# Substitutions in a nanobody designed against MabA

The target was the bacterial 3-oxoacyl-[acyl-carrier-protein] reductase MabA: MNAAGWDRTDQFLNATPEFAEKVVAINYLGPVHMCSAFLPGMIEAGGGRVVNLASDAGRVGSAGETIYAGAKGGVIALTKSLAREMARHQITVNCVCPGPTDTPLFAAQPEKLKEALVKAIPFRRLARPEEVAAPVLFFASDAASFITGQVISVSGGLTMAG

The starting nanobody binder, numbered sequentially along its chain, was: DVQLVESGGGLVQAGGSLRLSCAASGFTFGDYLMYWGRQAPGKGREWVSGILPNSDGTAYASSVKGRFTISRDNAKNTLYLQMNNLKPEDTALYYCVKNIGNIILVRPGGDIFGYWGQGTQVTVSS

This is the structural model for those sequences.
Amino acid sequence: MNAAGWDRTDQFLNATPEFAEKVVAINYLGPVHMCSAFLPGMIEAGGGRVVNLASDAGRVGSAGETIYAGAKGGVIALTKSLAREMARHQITVNCVCPGPTDTPLFAAQPEKLKEALVKAIPFRRLARPEEVAAPVLFFASDAASFITGQVISVSGGLTMAG
Amino acid sequence: DVQLVESGGGLVQAGGSLRLSCAASGFTFGDYLMYWGRQAPGKGREWVSGILPNSDGTAYASSVKGRFTISRDNAKNTLYLQMNNLKPEDTALYYCVKNIGNIILVRPGGDIFGYWGQGTQVTVSS
């Protein structure tokens, strides 16, 4: 797993401090540091777009991913708070929350887990990677110029939240 | 480590065509939204085109729409840009771009942050 985040499914009580720190550093502090480094230049340039990738685990929780869900929940909150701060600078800040997606990492999961997850999704299938990327491209474009502070799940109906 | 190697640039007369390629490694290429960016002499970097992981959706800067076509071959981990009806204002260093982690940042004018390759020079003579 590379660009979207880092996690390992396990019970909360099995987590070591080192694991917890790594999950928070990669999944939460990564986006924080990028925003800190690049927002000043975007302000000077007169605007821009920020699109965070969180997770449905951050919206509704996910057993076996408790620390990860916390980090991704932080990204959701960061999106909303930065959107308020950046509005005067003509910078939009939005967030895409993928649900279960057809990736090599998901394909490697036990068949019973995969079947159970698919059965839980109203569309009865995983998202394709392009289906997750499409809202990201939209939020990054000028077509989304009046949309800020928004959080959208791409989950085939698995997650429905306000 | 992420590596992006662009090729296919060169000198071409206005109205001509070029096809750029980007060989990608160090990540699961087929999972990512990919971009072409460019930087003209004395100008800032700007986004040119983007493509969804499976090629189903593309987007273009207004300055190149209708003339440039982005495509990808996920089996070969390669990104392409077909550039037709080239104009002198298309002269730039062209870069393959992969997003950084869990965030996308775009400045006015289309400058997008990410892992940028070394670039391939395109020069369009009048």
């Amino acid at each position: 797993m590379n660009a979207a985040g880092w996690d390992r499914t396990d019970q909360f009580l099995n987590a070591t401090p080192e694991f917890a720190e790594k999950v928070v550093a990669i999944n939460y502090l990564g986006p924080v540091h990028m925003c800190s480094a690049f927002l000043p230049g975007m302000i000077e340039a007169g605007g821009g777009r920020v699109v965070n990738l969180a997770s449905d685990a951050g919206r509704v929780g996910s057993a076996g991913e408790t620390i990860y869900a916390g980090a991704k929940g932080g990204v959701i909150a960061l999106t909303k708070s930065l959107a308020r701060e950046m509005a005067r600078h003509q910078i939009t800040v939005n967030c895409v929350c993928p649900g279960p997606t057809d990736t090599p990492l998901f394909a490697a999961q036990p068949e019973k887990l995969k079947e159970a997850l698919v059965k839980a999704i109203p569309f009865r299938r995983l998202a394709r990677p392009e289906e997750v990327a499409a809202p990201v491209l939209f939020f990054a474009s000028d077509a989304a110029s009046f949309i800020t502070g928004q959080v959208i799940s791409v989950s085939g109906g698995l997650t429905m939240a306000g | 480590d992420v590596q992006l190697v662009e090729s296919g640039g060169g000198l071409v007369q206005a109205g001509g065509s070029l096809r750029l390629s980007c060989a990608a490694s160090g990540f699961t290429f087929g999972d990512y939204l990919m971009y072409w960016g460019r930087q003209a002499p004395g100008k800032g970097r700007e986004w040119v085109s983007g493509i969804l992981p499976n090629s189903d959706g593309t987007a273009y800067a207004s300055s190149v729409k209708g003339r440039f076509t982005i495509s990808r071959d996920n089996a070969k981990n390669t990104l392409y840009l077909q550039m037709n009806n080239l104009k002198p204002e298309d002269t730039a260093l062209y870069y393959c771009v992969k997003n950084i982690g869990n965030i996308i940042l775009v400045r006015p004018g289309g400058d997008i942050f990410g892992y940028w390759g070394q670039g391939t020079q395109v020069t369009v003579s009048s």

All structures and binding effects described here were predicted by computation, not measured in a laboratory.

## Round 1: L33Y and V106P

Binder L33, in CDR1, lay against target L137. Binder V106, in CDR3, touched target R49 and shared a backbone hydrogen bond with it. Set against the baseline, which was the starting design, the variant showed inferior predicted binding and was dropped.

It could not be placed reliably on the target, so its contacts were unknown. Proline lacks a backbone NH and pairs poorly with a strand, which could have disrupted the bond to R49, although the larger tyrosine may also have contributed.

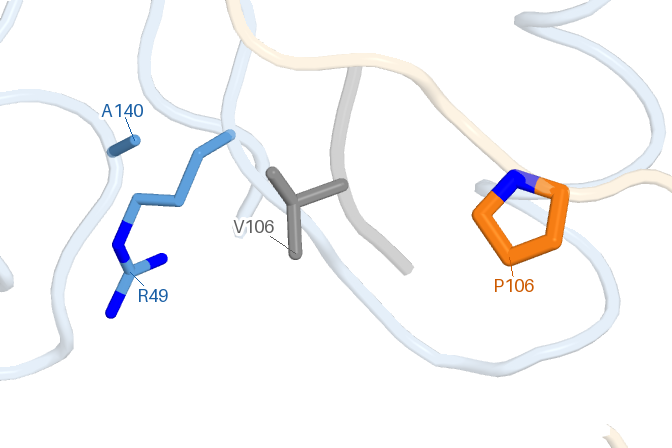
V106P near target R49 and A140, with the variant overlaid on the earlier pose, the old side chain gray, the new one orange and target residues blue. These views use one predicted model apiece and draw its polar contacts as dashes; the text counts only contacts that most of the models share.

## Round 2: Y32W and N99F

Binder Y32, in CDR1, only grazed target N2, and binder N99, in CDR3, had no consistent target contact. The binder with Y32W and N99F was predicted to underperform the baseline, and neither substitution was kept.

No dependable binding mode emerged. The old contacts did not explain the loss, though two bulkier aromatic side chains may have disturbed the binder's own loops.

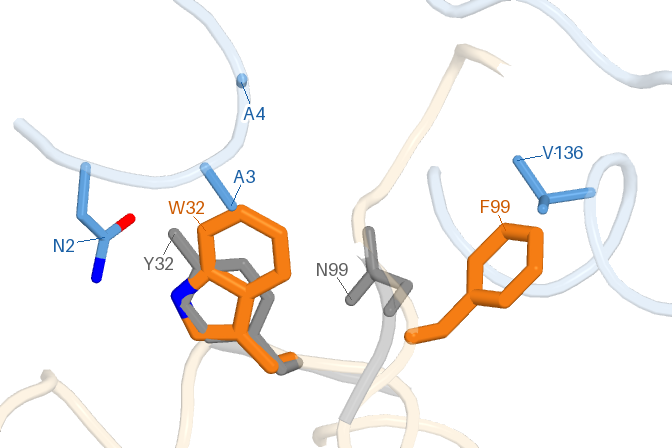
Y32W and N99F overlaid on the earlier pose, with target N2, A3, A4 and V136.

## Round 3: Y32K, N102I and P108N

Binder Y32 brushed target N2. In CDR3, N102 hydrogen-bonded to the backbone of target G5 and paired backbone to backbone with target L53, while P108 rested on target A45, G46 and G47. Following these substitutions, the binder was expected to hold the target less tightly, so the baseline stood.

The variant's placement was uncertain. Isoleucine cannot make a side-chain hydrogen bond, and replacing proline loosens a loop. Either could have mattered, as could the new lysine charge.

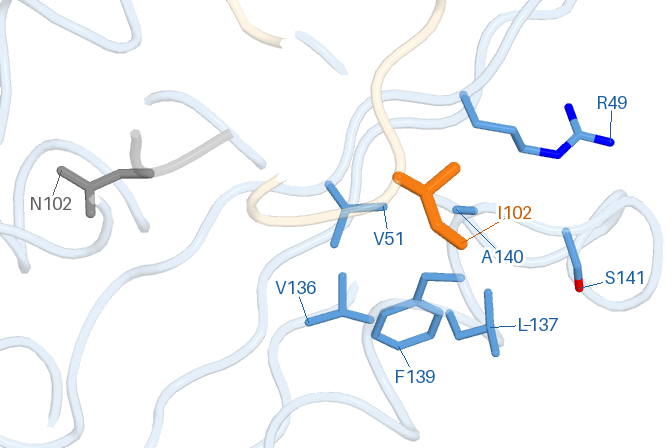
N102I overlaid on the earlier pose, among target residues including V51, V136, L137 and A140.

## Round 4: V106I

Binder V106 met target R49 through both close contact and a backbone hydrogen bond. Assessed against the target, V106I gave a loss in predicted affinity and was discarded.

The modelled complex was too uncertain to interpret. Isoleucine adds just one carbon and can make the same backbone bond, so the contacts offered no clear explanation. The position may have little room for a different shape.

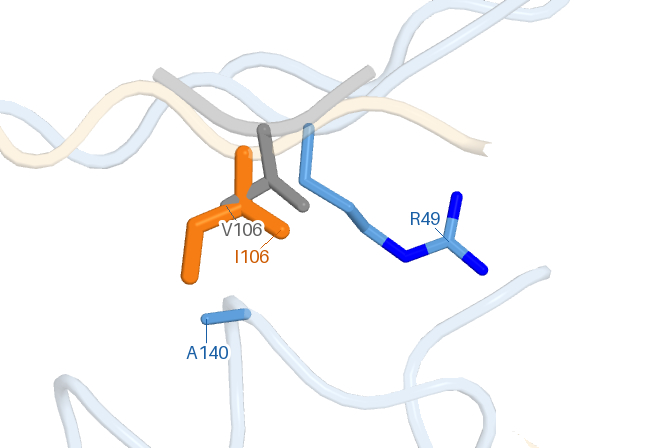
V106I with target R49 and A140.

## Round 5: I104T

Binder I104, in CDR3, paired its backbone with target strand residue V51 and leaned on helix residue V136. Following I104T, computed binding was reduced, and isoleucine was retained.

No trustworthy pose was found. Threonine keeps the branched shape that suits a strand, but it is shorter and carries a hydroxyl. It probably covered the nonpolar surface around target V136 less well.

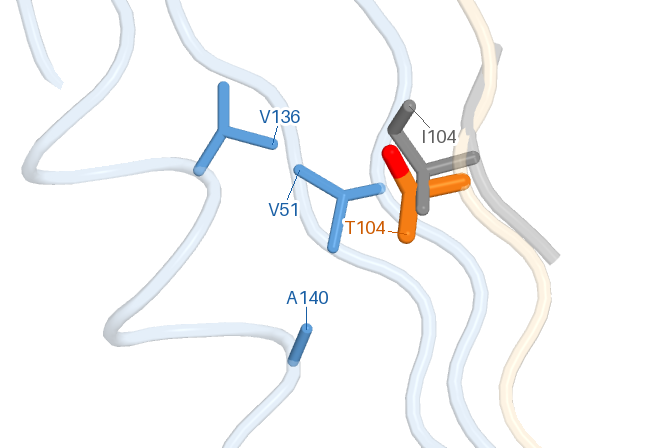
I104T with target V51, V136 and A140.

## Round 6: G30I, Y32Q and L33N

All three positions lay in CDR1. Binder G30 had no stable target contact, Y32 skimmed target N2, and L33 touched target L137. Compared with the baseline, the variant's predicted binding was about the same, and it was not adopted.

None of the new residues engaged the target consistently. Giving up the Y32 and L33 contacts cost nothing evident in this combination, suggesting that neither was an anchor.

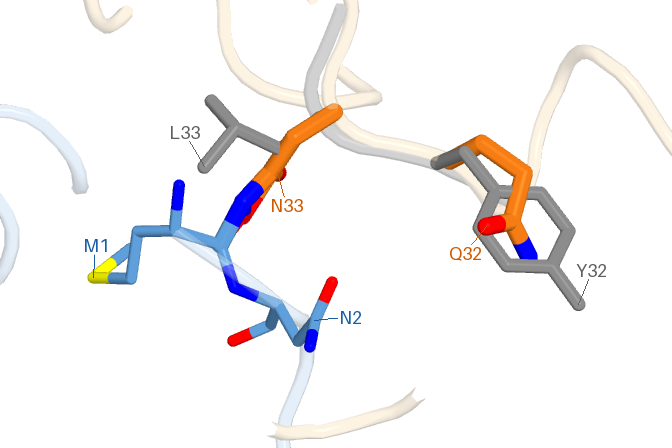
Y32Q and L33N with target M1 and N2, the old binder overlaid on the new pose.

## Round 7: D56S and T58V

In CDR2, binder D56 sat close to target E130, placing two negative charges together. Binder T58 had no lasting target contact. The binder with D56S and T58V was predicted to outbind the baseline and replaced it.

S56 now lay against target T101, while V58 touched target P129 and formed a backbone hydrogen bond with it. Elsewhere, binder I100 reached target F38, and binder I104 lost contact with target V136. Neutral serine plausibly relieved repulsion, and valine suited the nonpolar proline ring. Neither substitution was tested alone, so their shares of the gain were unknown.

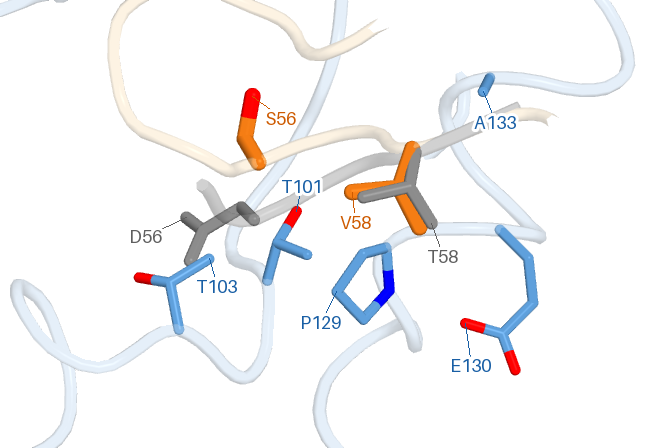
D56S and T58V with target T101, T103, P129, E130 and A133, the old binder overlaid on the new pose.

## Round 8: D31P

Binder D31, in CDR1, made no persistent contact with the target. Following D31P, the binder was expected to bind about as tightly as the baseline, which stayed in place.

The proline found no regular partner either. Removing a charge and stiffening the backbone apparently mattered little while this position stayed out of the interface.

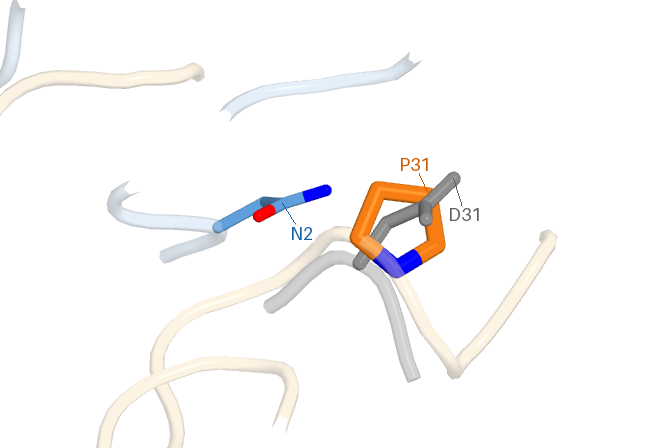
D31P with target N2.

## Round 9: S56T, I100W and P108W

Binder S56 touched target T101. In CDR3, I100 lay against target helix residues M34 and F38, and P108 against loop-side neighbors A45 and G47. This variant showed a loss in predicted affinity and was set aside.

Its position on the target was unresolved. Two tryptophans may have been too bulky for surfaces already in close contact with smaller residues, but an effect of the threonine could not be excluded.

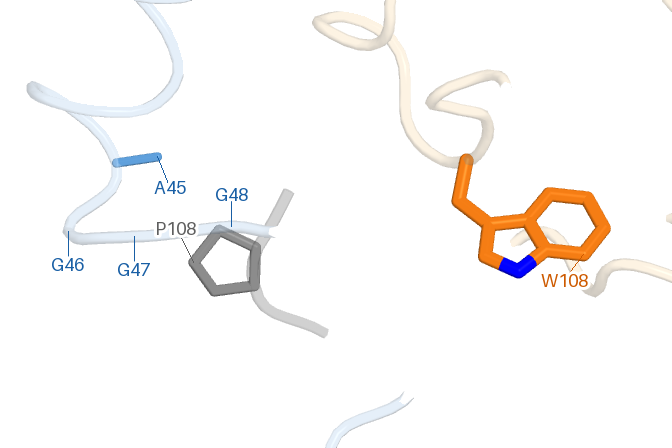
P108W overlaid on the earlier pose, with target A45, G46, G47 and G48.

## Round 10: G57N and A59S

In CDR2, binder G57 made only glancing contact with target P129, and A59 sat against target L137. Following G57N and A59S, modelled binding was reduced, and the baseline was kept.

The prediction gave no reliable arrangement of the two proteins. Serine would have put a hydroxyl beside a nonpolar leucine, and asparagine might have crowded a loop shaped around glycine. The two possibilities were not separated.

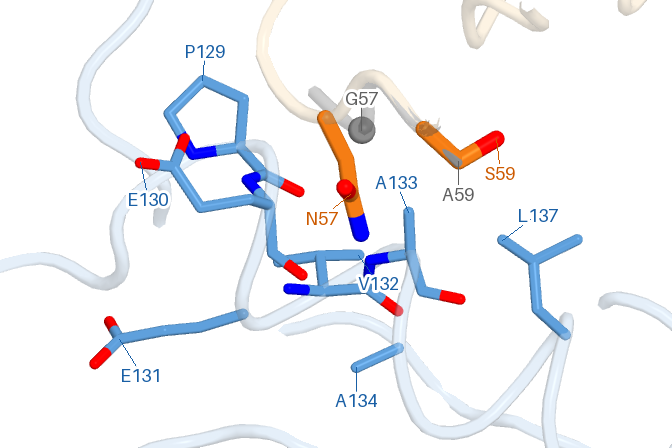
G57N and A59S overlaid on the earlier pose, with target residues including P129, A133 and L137.

## Round 11: I103N

Binder I103, in CDR3, nestled against target M34, V50 and N52. Set against the baseline, I103N had inferior predicted binding and was not carried forward.

Its pose was too doubtful to yield contacts. Burying an amide is costly unless it finds a hydrogen-bond partner. In this background, asparagine may have surrendered nonpolar contact without adequate compensation.

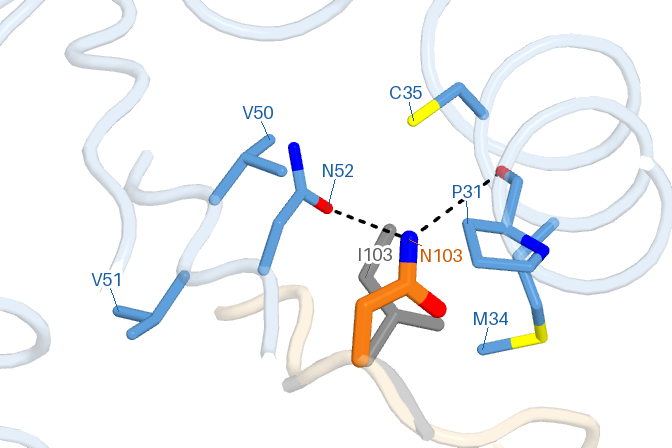
I103N with target P31, M34, C35, V50, V51 and N52.

## Round 12: G57R, I100L and F113R

Binder G57 lightly touched target P129, and I100 contacted target M34 and F38. Binder F113, in CDR3, lay against target F38 and M42. The binder with these substitutions was predicted to underperform the baseline by a wide margin and was dropped.

No credible docking arrangement was obtained. A charged arginine against the nonpolar F38 and M42 was a plausible cause, though losing glycine at 57 or reshaping position 100 could also have hurt.

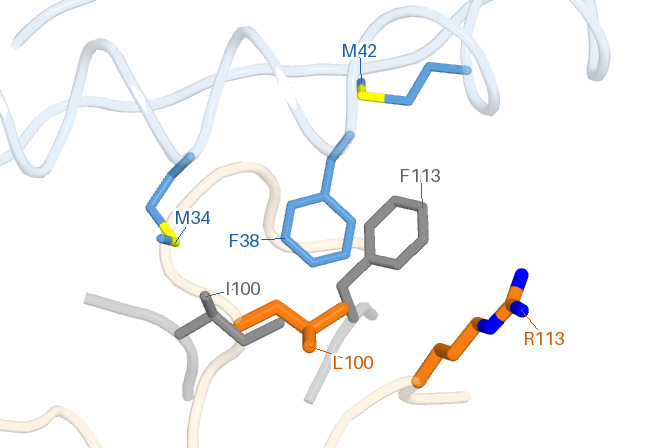
I100L and F113R overlaid on the earlier pose, with target M34, F38 and M42.

## Round 13: D31P, I103N and F113L

Binder D31 had no regular partner, I103 contacted target M34, V50 and N52, and F113 contacted target F38 and M42. Following these substitutions, the binder was predicted to bind far more tightly, and it became the baseline.

Binder P31 now rested on target W6 and I26. Binder N103 touched the target's own P31 and N52, hydrogen-bonding to the latter, while L113 kept both of phenylalanine's partners. Binder N99 gained contact with target M34, I104 regained target V136, and L105 reached target C35. Binder I100 and L105 both lost target F38.

On the same baseline, D31P alone had been neutral and I103N alone unfavorable, so their effects seemed to depend on context. Perhaps the smaller leucine let CDR3 settle where the asparagine could satisfy its amide. F113L was never tested alone, however, so the gain could be assigned only to the combination.

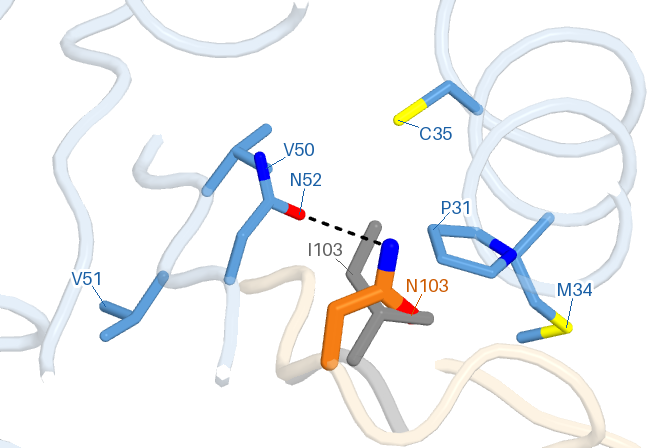
I103N with target P31, M34, C35, V50, V51 and N52.

## Round 14: V58G, N103G and G114Q

Binder V58 touched target P129, and N103 lay against target P31 and N52, with a hydrogen bond to N52. Binder G114, in CDR3, just reached target M34 and F38. The variant showed a large loss in predicted affinity, leaving the baseline unchanged.

The binder adopted a different pose. G58 and Q114 had no consistent contacts, and G103 only grazed target R49 and A140. Stripping two contacting side chains and adding flexibility probably undermined the fit, although the glutamine could also have interfered.

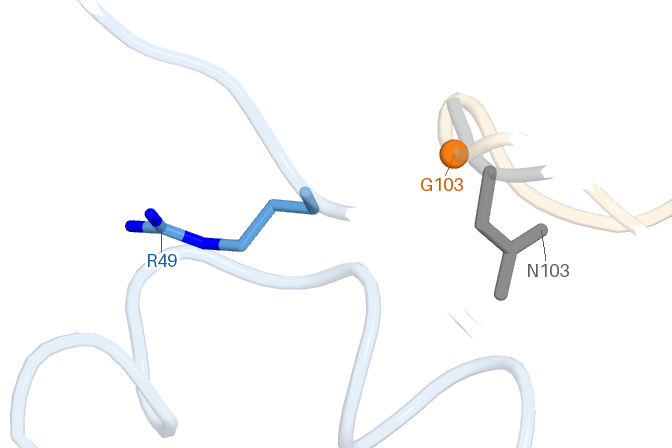
N103G with target R49, the old binder overlaid on the new pose.

## Round 15: I100P

Binder I100 lay against target M34. Following I100P, predicted binding was enhanced, and the variant became the baseline.

Proline kept the M34 contact, while binder N102 lost its backbone hydrogen bond with target L53. The contacts therefore did not explain the gain. Proline may have held CDR3 nearer its bound shape while still offering methionine a nonpolar surface.

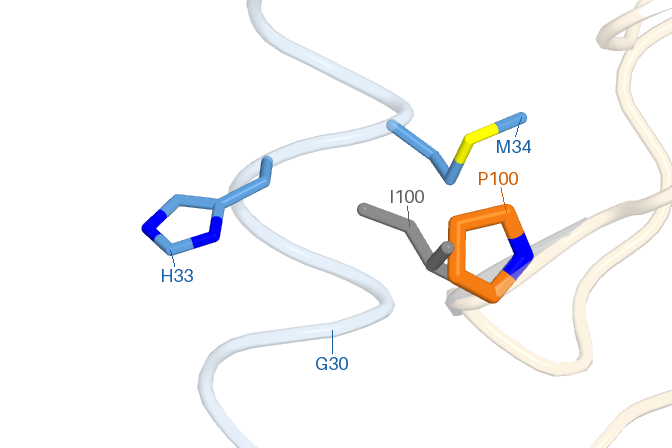
I100P with target G30, H33 and M34.

## The resulting design

The best design came from round 15 and carried D31P, D56S, T58V, I100P, I103N and F113L. Its interface was modelled with confidence, and its predicted binding was far better than the starting design's.

Its sequence was: DVQLVESGGGLVQAGGSLRLSCAASGFTFGPYLMYWGRQAPGKGREWVSGILPNSSGVAYASSVKGRFTISRDNAKNTLYLQMNNLKPEDTALYYCVKNPGNNILVRPGGDILGYWGQGTQVTVSS

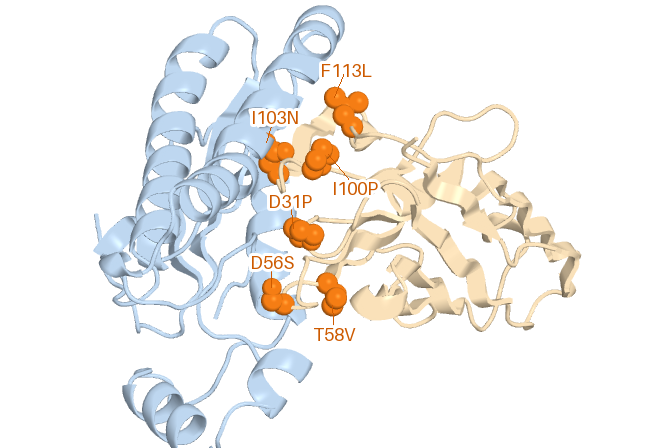
The whole final complex, with the target pale blue, the binder pale orange and side chains differing from the start shown as orange spheres.

## What the predictions favored against MabA

CDR3 carried much of the interface. Binder I104 and V106 paired their backbones with target V51 and R49, and the predictions favored keeping both, since even threonine at 104 or isoleucine at 106 was unfavorable. Binder P108 remained against target A45 and G47.

The target's M34, F38 and M42 suited nonpolar partners. Binder P100, L105, L113 and Y115 covered this patch, with N99 also touching M34. Asparagine at binder 103 hydrogen-bonded to target N52 and the backbone of target P31, but it was favored only when introduced with D31P and F113L.

Around this core, binder P31 met target W6, while binder A59 and framework W47 met target L137. The predictions favored a small neutral residue at binder 56 over an acid near target E130, in a design that also carried V58. In the final model, S56 touched target T101 and hydrogen-bonded to the backbone of target A3.

Changes to avoid, with less certainty because they came in groups, included tryptophan at binder 100 or 108, arginine at 113, proline at 106, glycine at 58 or 103, and replacement of G57.